Mutations in a helical minibinder against Posidoniimonas FliL

The site on the flagellar protein FliL from Posidoniimonas posed a problem of mixed chemistry. Its strands placed acidic side chains and arginines among aromatic rings, so a binder had to cover nonpolar surface while accommodating charges of both signs. All structures described here were computed, and every judgment of binding came from those models and not from measurement.

Target sequence: MTTSSTTRTAVAAAALLLPAAGCYDAAAMIERVRNDAIQSRLEEIDLGDFHVTLPRDETNSETTEVFVDVYGRAVRYRLADIETKLEEEDYSYRQNMLLAVRSTSNEELAEPGLGTLRKRLFEVVNTTLADTPVEQVGIEYIRLVRH

Starting 64-residue binder: MNEDEYDVESMTDDQFWRLMKKLHRKLRRLRESGEDPEAAARLYAVIVRLEKRFERAEARRAAQ

Predicted structure:
């Protein structure tokens, strides 16, 4: 297979794998604790409600209405600036958010956790906010009405 | 929280939407705090029952 350094590497790799496996477990726990601490420093902010009608696709004659309530999380000292920016850009912000929801396919709406929609909304929100970003975007509630 | 506290059968879509936003926000906060998982489970059960009651009421009106 490989050169004679492979024998030394295999022994070192086995030793590295054992501590690395333990390090992965400890690193995962430390990362979880760090993420929990960061989460507790973030404040919630209302990012709006949006109601759109999705177009019918060729495989489904149903029309889908989507109602979604979007929230964000940001560091406390940014909240006032974020609210001000959203008010200043209100029309374009709402228009871009409505377009983002309207761009969502039925397959994406069926995703557990709505990851694709959340990512799309995160991009719109932070494009609007520019240098005062939110850290996270979530969906508080979504309702789908099919006709 | 008790689902009988809410008369969802008489609510408009907007009223029901606002109620669901409040309850889901409360549920999310309970789950994230982790302090009372039984309260979170009870609230989730209430939300599910309210949704079923509202859906039944919508279906009844559509049949008229």
């Amino acid at each position: 297979m490989t050169t004679s350094s492979t024998t030394r590497t295999a022994v070192a790799a086995a030793a590295l794998l054992l501590p690395a496996a333990g390090c992965y477990d400890a690193a995962a726990m430390i990362e979880r604790v760090r993420n929990d601490a960061i989460q507790s420093r973030l404040e919630e902010i209302d990012l709006g409600d949006f109601h759109v009608t999705l177009p019918r696709d060729e495989t489904n004659s149903e029309t889908t209405e989507v109602f979604v309530d979007v929230y964000g999380r940001a560091v406390r000292y940014r909240l006032a600036d974020i609210e001000t920016k959203l008010e200043e850009e209100d029309y374009s912000y709402r228009q871009n958010m409505l377009l983002a929801v309207r761009s969502t396919s039925n397959e994406e709406l069926a995703e557990p956790g709505l990851g694709t929609l959340r990512k799309r909304l995160f991009e719109v929100v932070n494009t609007t906010l520019a240098d005062t970003p939110v850290e996270q975007v979530g969906i508080e509630y979504i309702r789908l009405v099919r006709h | 929280m008790n689902e009988d506290e809410y008369d969802v059968e008489s609510m408009t879509d907007d009223q029901f939407w606002r109620l669901m936003k409040k309850l889901h926000r409360k549920l999310r906060r309970l789950r994230e705090s982790g302090e009372d998982p039984e309260a979170a489970a009870r609230l989730y059960a209430v939300i599910v029952r309210l949704e079923k009651r509202f859906e039944r009421a919508e279906a009844r009106r559509a049949a008229q």

The starting binder, which served as the first parent, engaged FliL mainly through its first helix. Trp17, Met20 and His24 lay against the target's Tyr141 and nearby residues, while Lys21, Arg25, Arg28 and Arg29 paired with target carboxylates. From the second helix, Glu58 reached the target's Arg143.

Methionine in place of Asp13, together with leucine in place of Arg25, gave weaker predicted binding. The binder's Asp13 had only grazed the target's Arg143, but Arg25 had formed salt bridges with the target's Asp69 and Glu140 and a backbone hydrogen bond to Glu140. The variant could not be placed reliably on FliL. Lost charge pairing was a plausible cause, although the two mutations were not separated here.

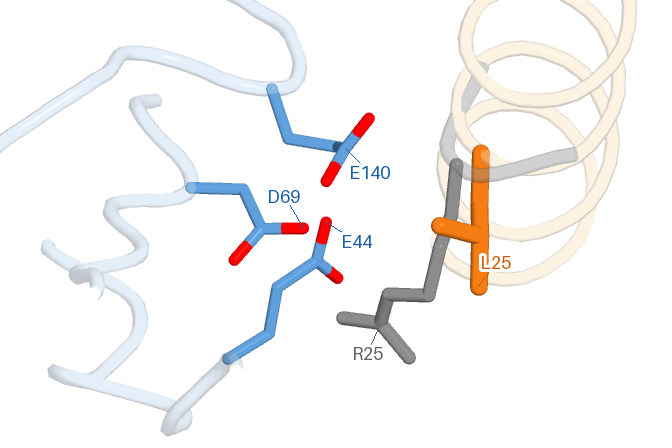
Leucine in place of Arg25 near the target's Glu44, Asp69 and Glu140, with the old side chain gray, the new one orange and target residues blue. Here and below, any dashes link polar atoms that lie close in one sampled model; only those that persist from model to model count as bonds in the text.

With asparagine in place of Asp13 and isoleucine in place of Arg25, the design ranked far worse than the parent. Its binding mode was again uncertain. Isoleucine could not replace the arginine's salt bridges, and its branched side chain suits a helix less well, but the mutation at position 13 may also have contributed.

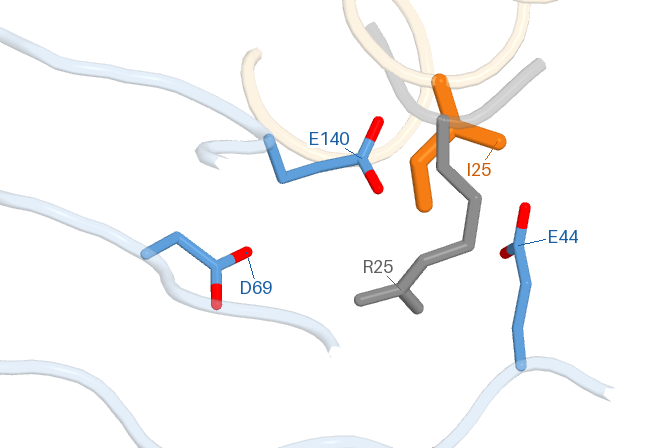
Isoleucine in place of Arg25, with the target's Glu44, Asp69 and Glu140.

A variant carrying phenylalanine in place of Trp17 and alanine in place of His24 was expected to be a stronger binder and became the parent. The smaller ring gave up a hydrogen bond to the target's Asp49 and contact with Arg143, yet still lay against Asp49, Phe67, Val68, Asp69 and Tyr141. Alanine kept the histidine's contacts with the target's Glu140 and Tyr141. Elsewhere, the binder's Phe16, Arg25 and Glu51 gained interactions with the target's Arg143, Asp46 and Tyr141, respectively. Reduced bulk may have let the helices settle more closely, though neither mutation could be credited alone.

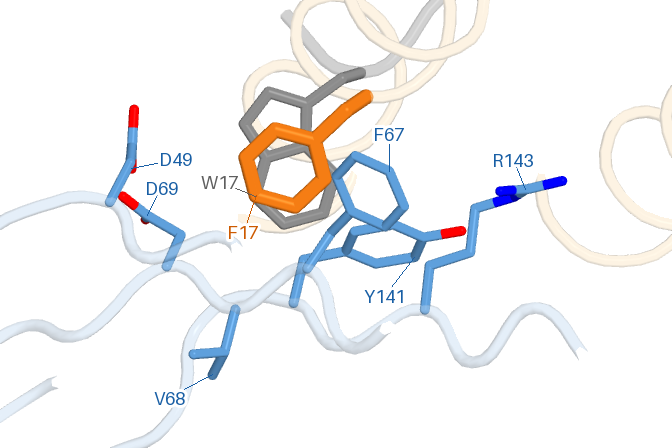
Phenylalanine in place of Trp17, with the target's Asp49, Phe67, Val68, Asp69, Tyr141 and Arg143.

Isoleucine in place of Phe16 made predicted binding much weaker. The binder's phenylalanine had rested against the target's Arg143, and without it no dependable complex emerged. A flat aromatic face can cover an arginine side chain in a way that isoleucine probably could not.

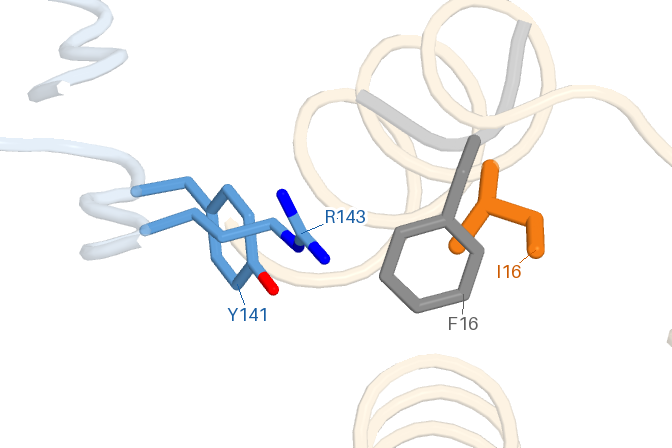
Isoleucine in place of Phe16, overlaid on the parent's pose, with the target's Tyr141 and Arg143.

Combining phenylalanine in place of Met20 with arginine in place of Glu32 produced a design that ranked far worse. In the parent, Met20 touched the target's Tyr141, and Glu32 paired with the target's Arg73 despite lying near Glu44. The variant had no well-defined pose. A rigid ring may have crowded the tyrosine, or the charge reversal may have repelled Arg73.

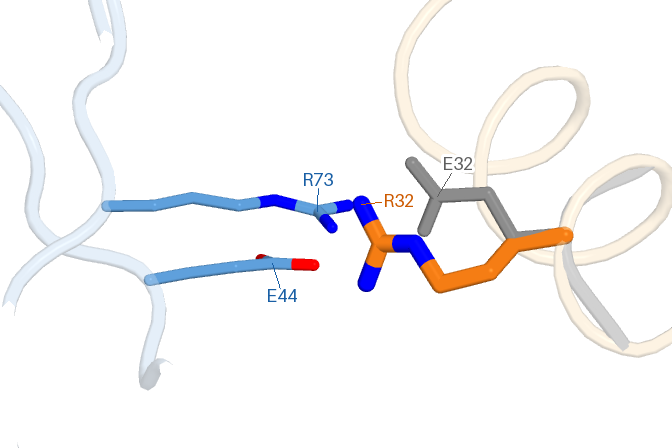
Arginine in place of Glu32, overlaid on the parent's pose, with the target's Glu44 and Arg73.

Predicted binding was also much weaker with valine in place of Glu51. This second-helix glutamate had both touched and hydrogen-bonded to the target's Tyr141. Valine is shorter and has no side-chain acceptor, which may explain why the model no longer located the binder with confidence.

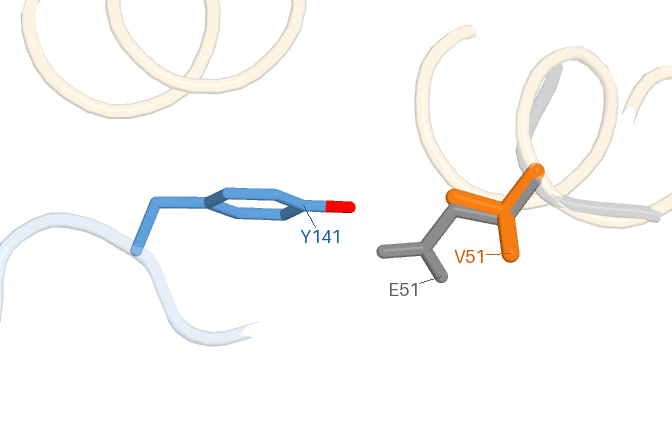
Valine in place of Glu51, with the target's Tyr141.

The variant with aspartate in place of Glu55 ranked better and was carried forward. The glutamate, on the binder's second helix, had made no consistent contact, whereas aspartate formed a salt bridge with the target's Arg143. The shorter side chain presumably held the same charge in a more useful position. The gain came even though the binder's Arg25 lost its salt bridge with the target's Asp69.

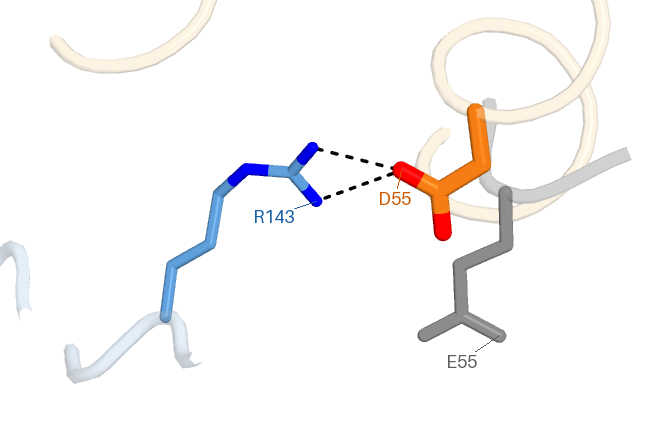
Aspartate in place of Glu55, with the target's Arg143.

Leucine in place of Arg25, now on its own, was expected to give a weaker binder. Leucine still lay against the target's Glu140 but could not keep the salt bridge to it, and the binder's Lys21 also lost its pairing with the target's Asp69. Nonpolar contact alone seemed a poorer match for this acidic patch.

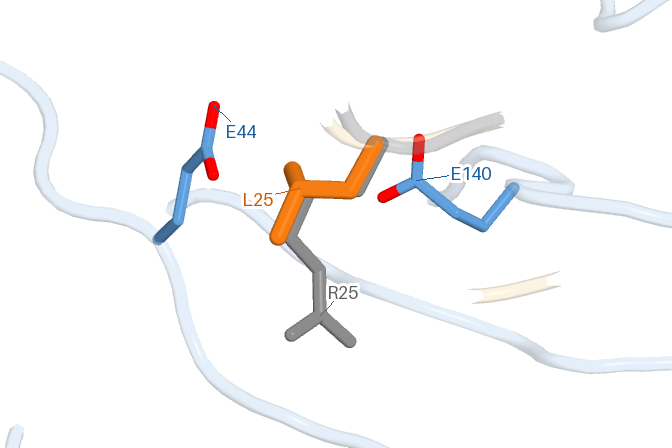
Leucine in place of Arg25, with the parent overlaid on the new pose and the target's Glu44 and Glu140 drawn.

With proline in place of Phe17 and asparagine in place of Asp55, predicted binding was far weaker. Proline retained none of the ring's steady contacts and would tend to distort the helix. Asparagine reduced the salt bridge with the target's Arg143 to a hydrogen bond. The binder shifted, and its Lys21 lost contact with the target's Asp49 and its salt bridge to Asp69. Either mutation could have contributed.

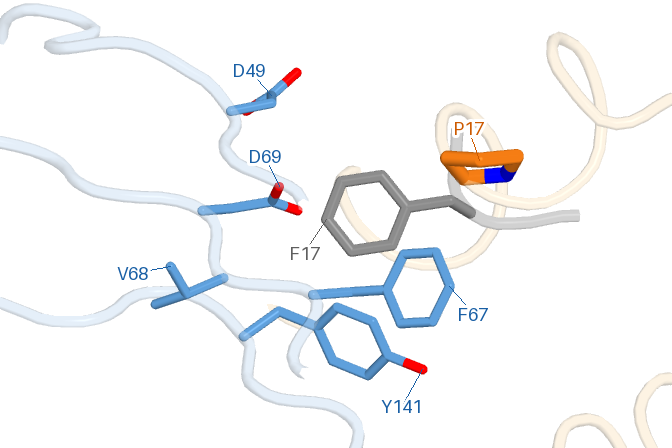
Proline in place of Phe17, with the target's Asp49, Phe67, Val68, Asp69 and Tyr141.

Leucine in place of Phe17, paired with lysine in place of Met20, ranked far worse. Leucine reached only the target's Asp49, and lysine left the target's Tyr141 to brush Asp49. The binder moved, gaining contacts that included a salt bridge from its Lys21 to the target's Asp46, but its Phe16 came away from the target's Arg143. The new interactions apparently did not compensate for the disrupted nonpolar center.

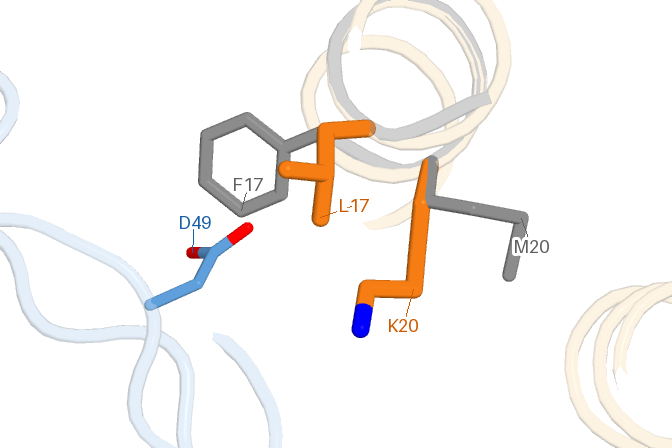
Leucine in place of Phe17 and lysine in place of Met20, with the parent overlaid on the new pose and the target's Asp49 drawn.

Serine in place of Arg28 yielded much weaker predicted binding. The binder's arginine had bridged the target's Glu44 and Glu140 while lying against Tyr71, an arrangement that seemed to outweigh the nearby positive charge of the target's Arg73. Serine offered neither the reach nor the charge, and the pose became unreliable.

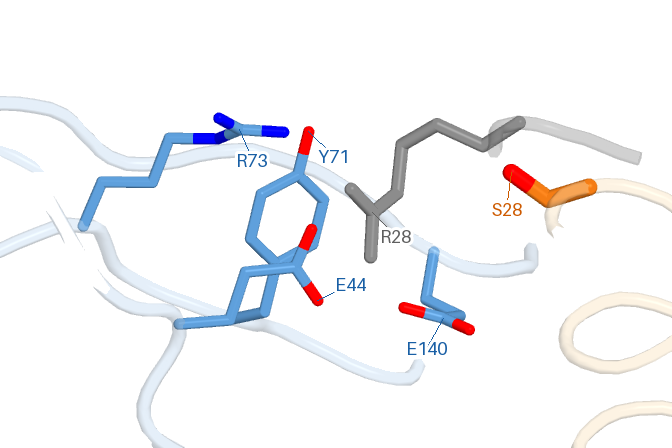
Serine in place of Arg28, with the target's Glu44, Tyr71, Arg73 and Glu140.

A design with lysine in place of Ala24 and leucine in place of Arg28 was expected to be a far weaker binder. It too lacked a credible pose. Leucine removed both of the arginine's salt bridges, and lysine may have been too large where alanine had sat against the target's Glu140 and Tyr141. Because losing Arg28 alone had been so costly, the lysine's own effect remained unknown.

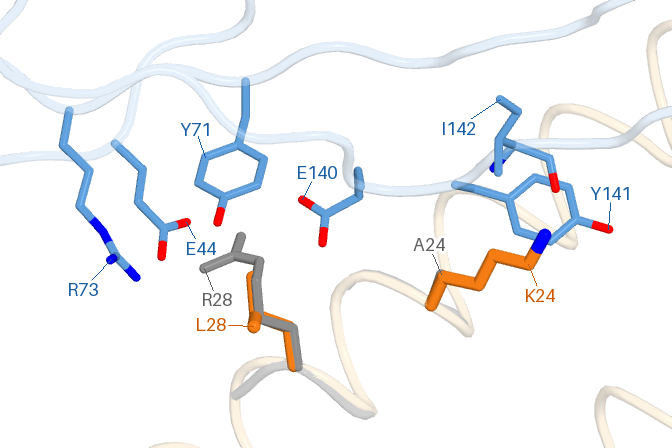
Leucine in place of Arg28 and lysine in place of Ala24, overlaid on the parent's pose, with the target's Glu44, Tyr71, Arg73, Glu140, Tyr141 and Ile142.

Proline in place of Asp13 and histidine in place of Arg29 together gave stronger predicted binding, and this variant became the parent. Histidine exchanged a salt bridge with the target's Glu44 for a hydrogen bond and close packing against it. Binder position 13 made no steady contact before or after, although proline near the start of a helix can help to set its shape. The share of each mutation was not resolved.

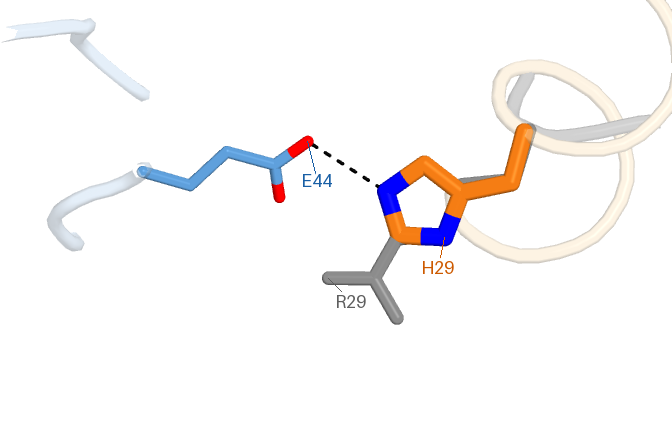
Histidine in place of Arg29, with the target's Glu44.

Glutamine in place of Arg28 ranked far worse. No trustworthy pose was found, even though glutamine is fairly long and can donate hydrogen bonds. Taken with the serine result, this suggested that holding the target's Glu44 and Glu140 required arginine's charge and full reach.

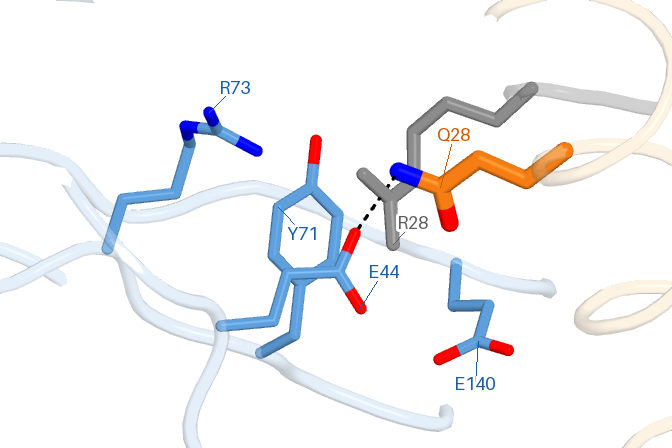
Glutamine in place of Arg28, with the target's Glu44, Tyr71, Arg73 and Glu140.

With arginine in place of Asp14 and proline in place of Glu35, predicted binding was weaker. Neither binder position, one in the first helix and one in the loop, touched FliL consistently before or after. The contacts did not explain the decline.

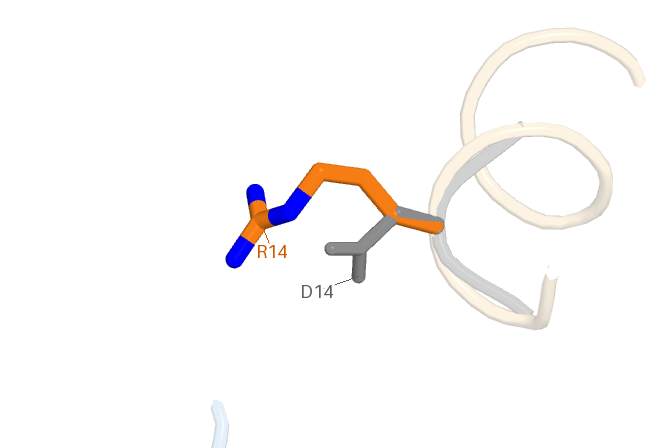
Arginine in place of Asp14, with no target residue close enough to be drawn.

Asparagine in place of His29 was expected to make a much weaker binder. It barely reached the target's Glu44, against which histidine had packed and hydrogen-bonded, and the binder's Lys21 lost its salt bridge with the target's Asp69. Polarity alone was apparently insufficient without the reach and surface of the ring.

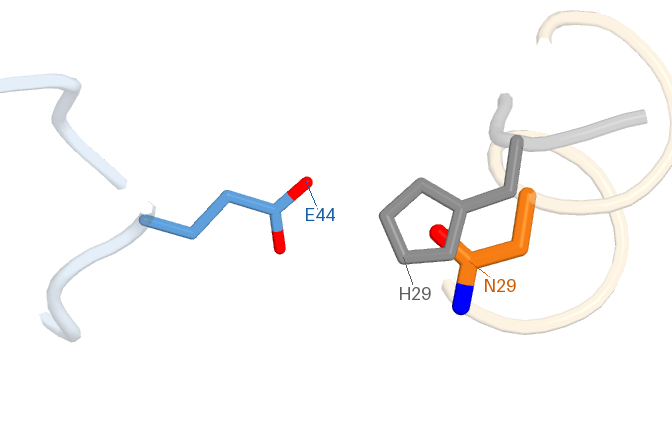
Asparagine in place of His29, with the target's Glu44.

The best design overall carried Pro13, Phe17, Ala24, His29 and Asp55. It ranked far better than the starting binder, and its interface was predicted with confidence.

Final binder: MNEDEYDVESMTPDQFFRLMKKLARKLRHLRESGEDPEAAARLYAVIVRLEKRFDRAEARRAAQ

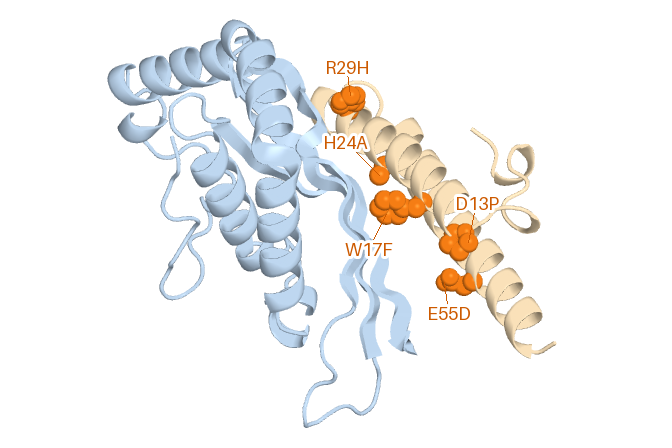
The whole final complex, with the target pale blue, the binder pale orange and side chains that differ from the start shown as orange spheres.

The predictions favored a nonpolar center bordered by well-placed polar groups. At the center, the binder's Phe17 covered the target's Phe67, Val68 and Tyr141, with Met20 and a small Ala24 also against Tyr141. Along the first helix, Lys21 paired with the target's Asp49 and Asp69, Arg28 bridged Glu44 and Glu140, and His29 hydrogen-bonded to Glu44. Arginine was preferred to leucine at binder position 25, although it ultimately only packed against the target's Glu140. The target's Arg143 was best met by the binder's aromatic Phe16 and Phe54 and the short acidic Asp55, its Tyr141 by an acceptor at Glu51, and its Arg73 by Glu32. The models argued against replacing Arg28 with a neutral residue, losing the rings at binder positions 16 and 29, or making position 51 nonpolar. On the less direct evidence of paired mutations, they also disfavored proline or leucine at position 17, lysine or phenylalanine at position 20, and a positive charge at position 32.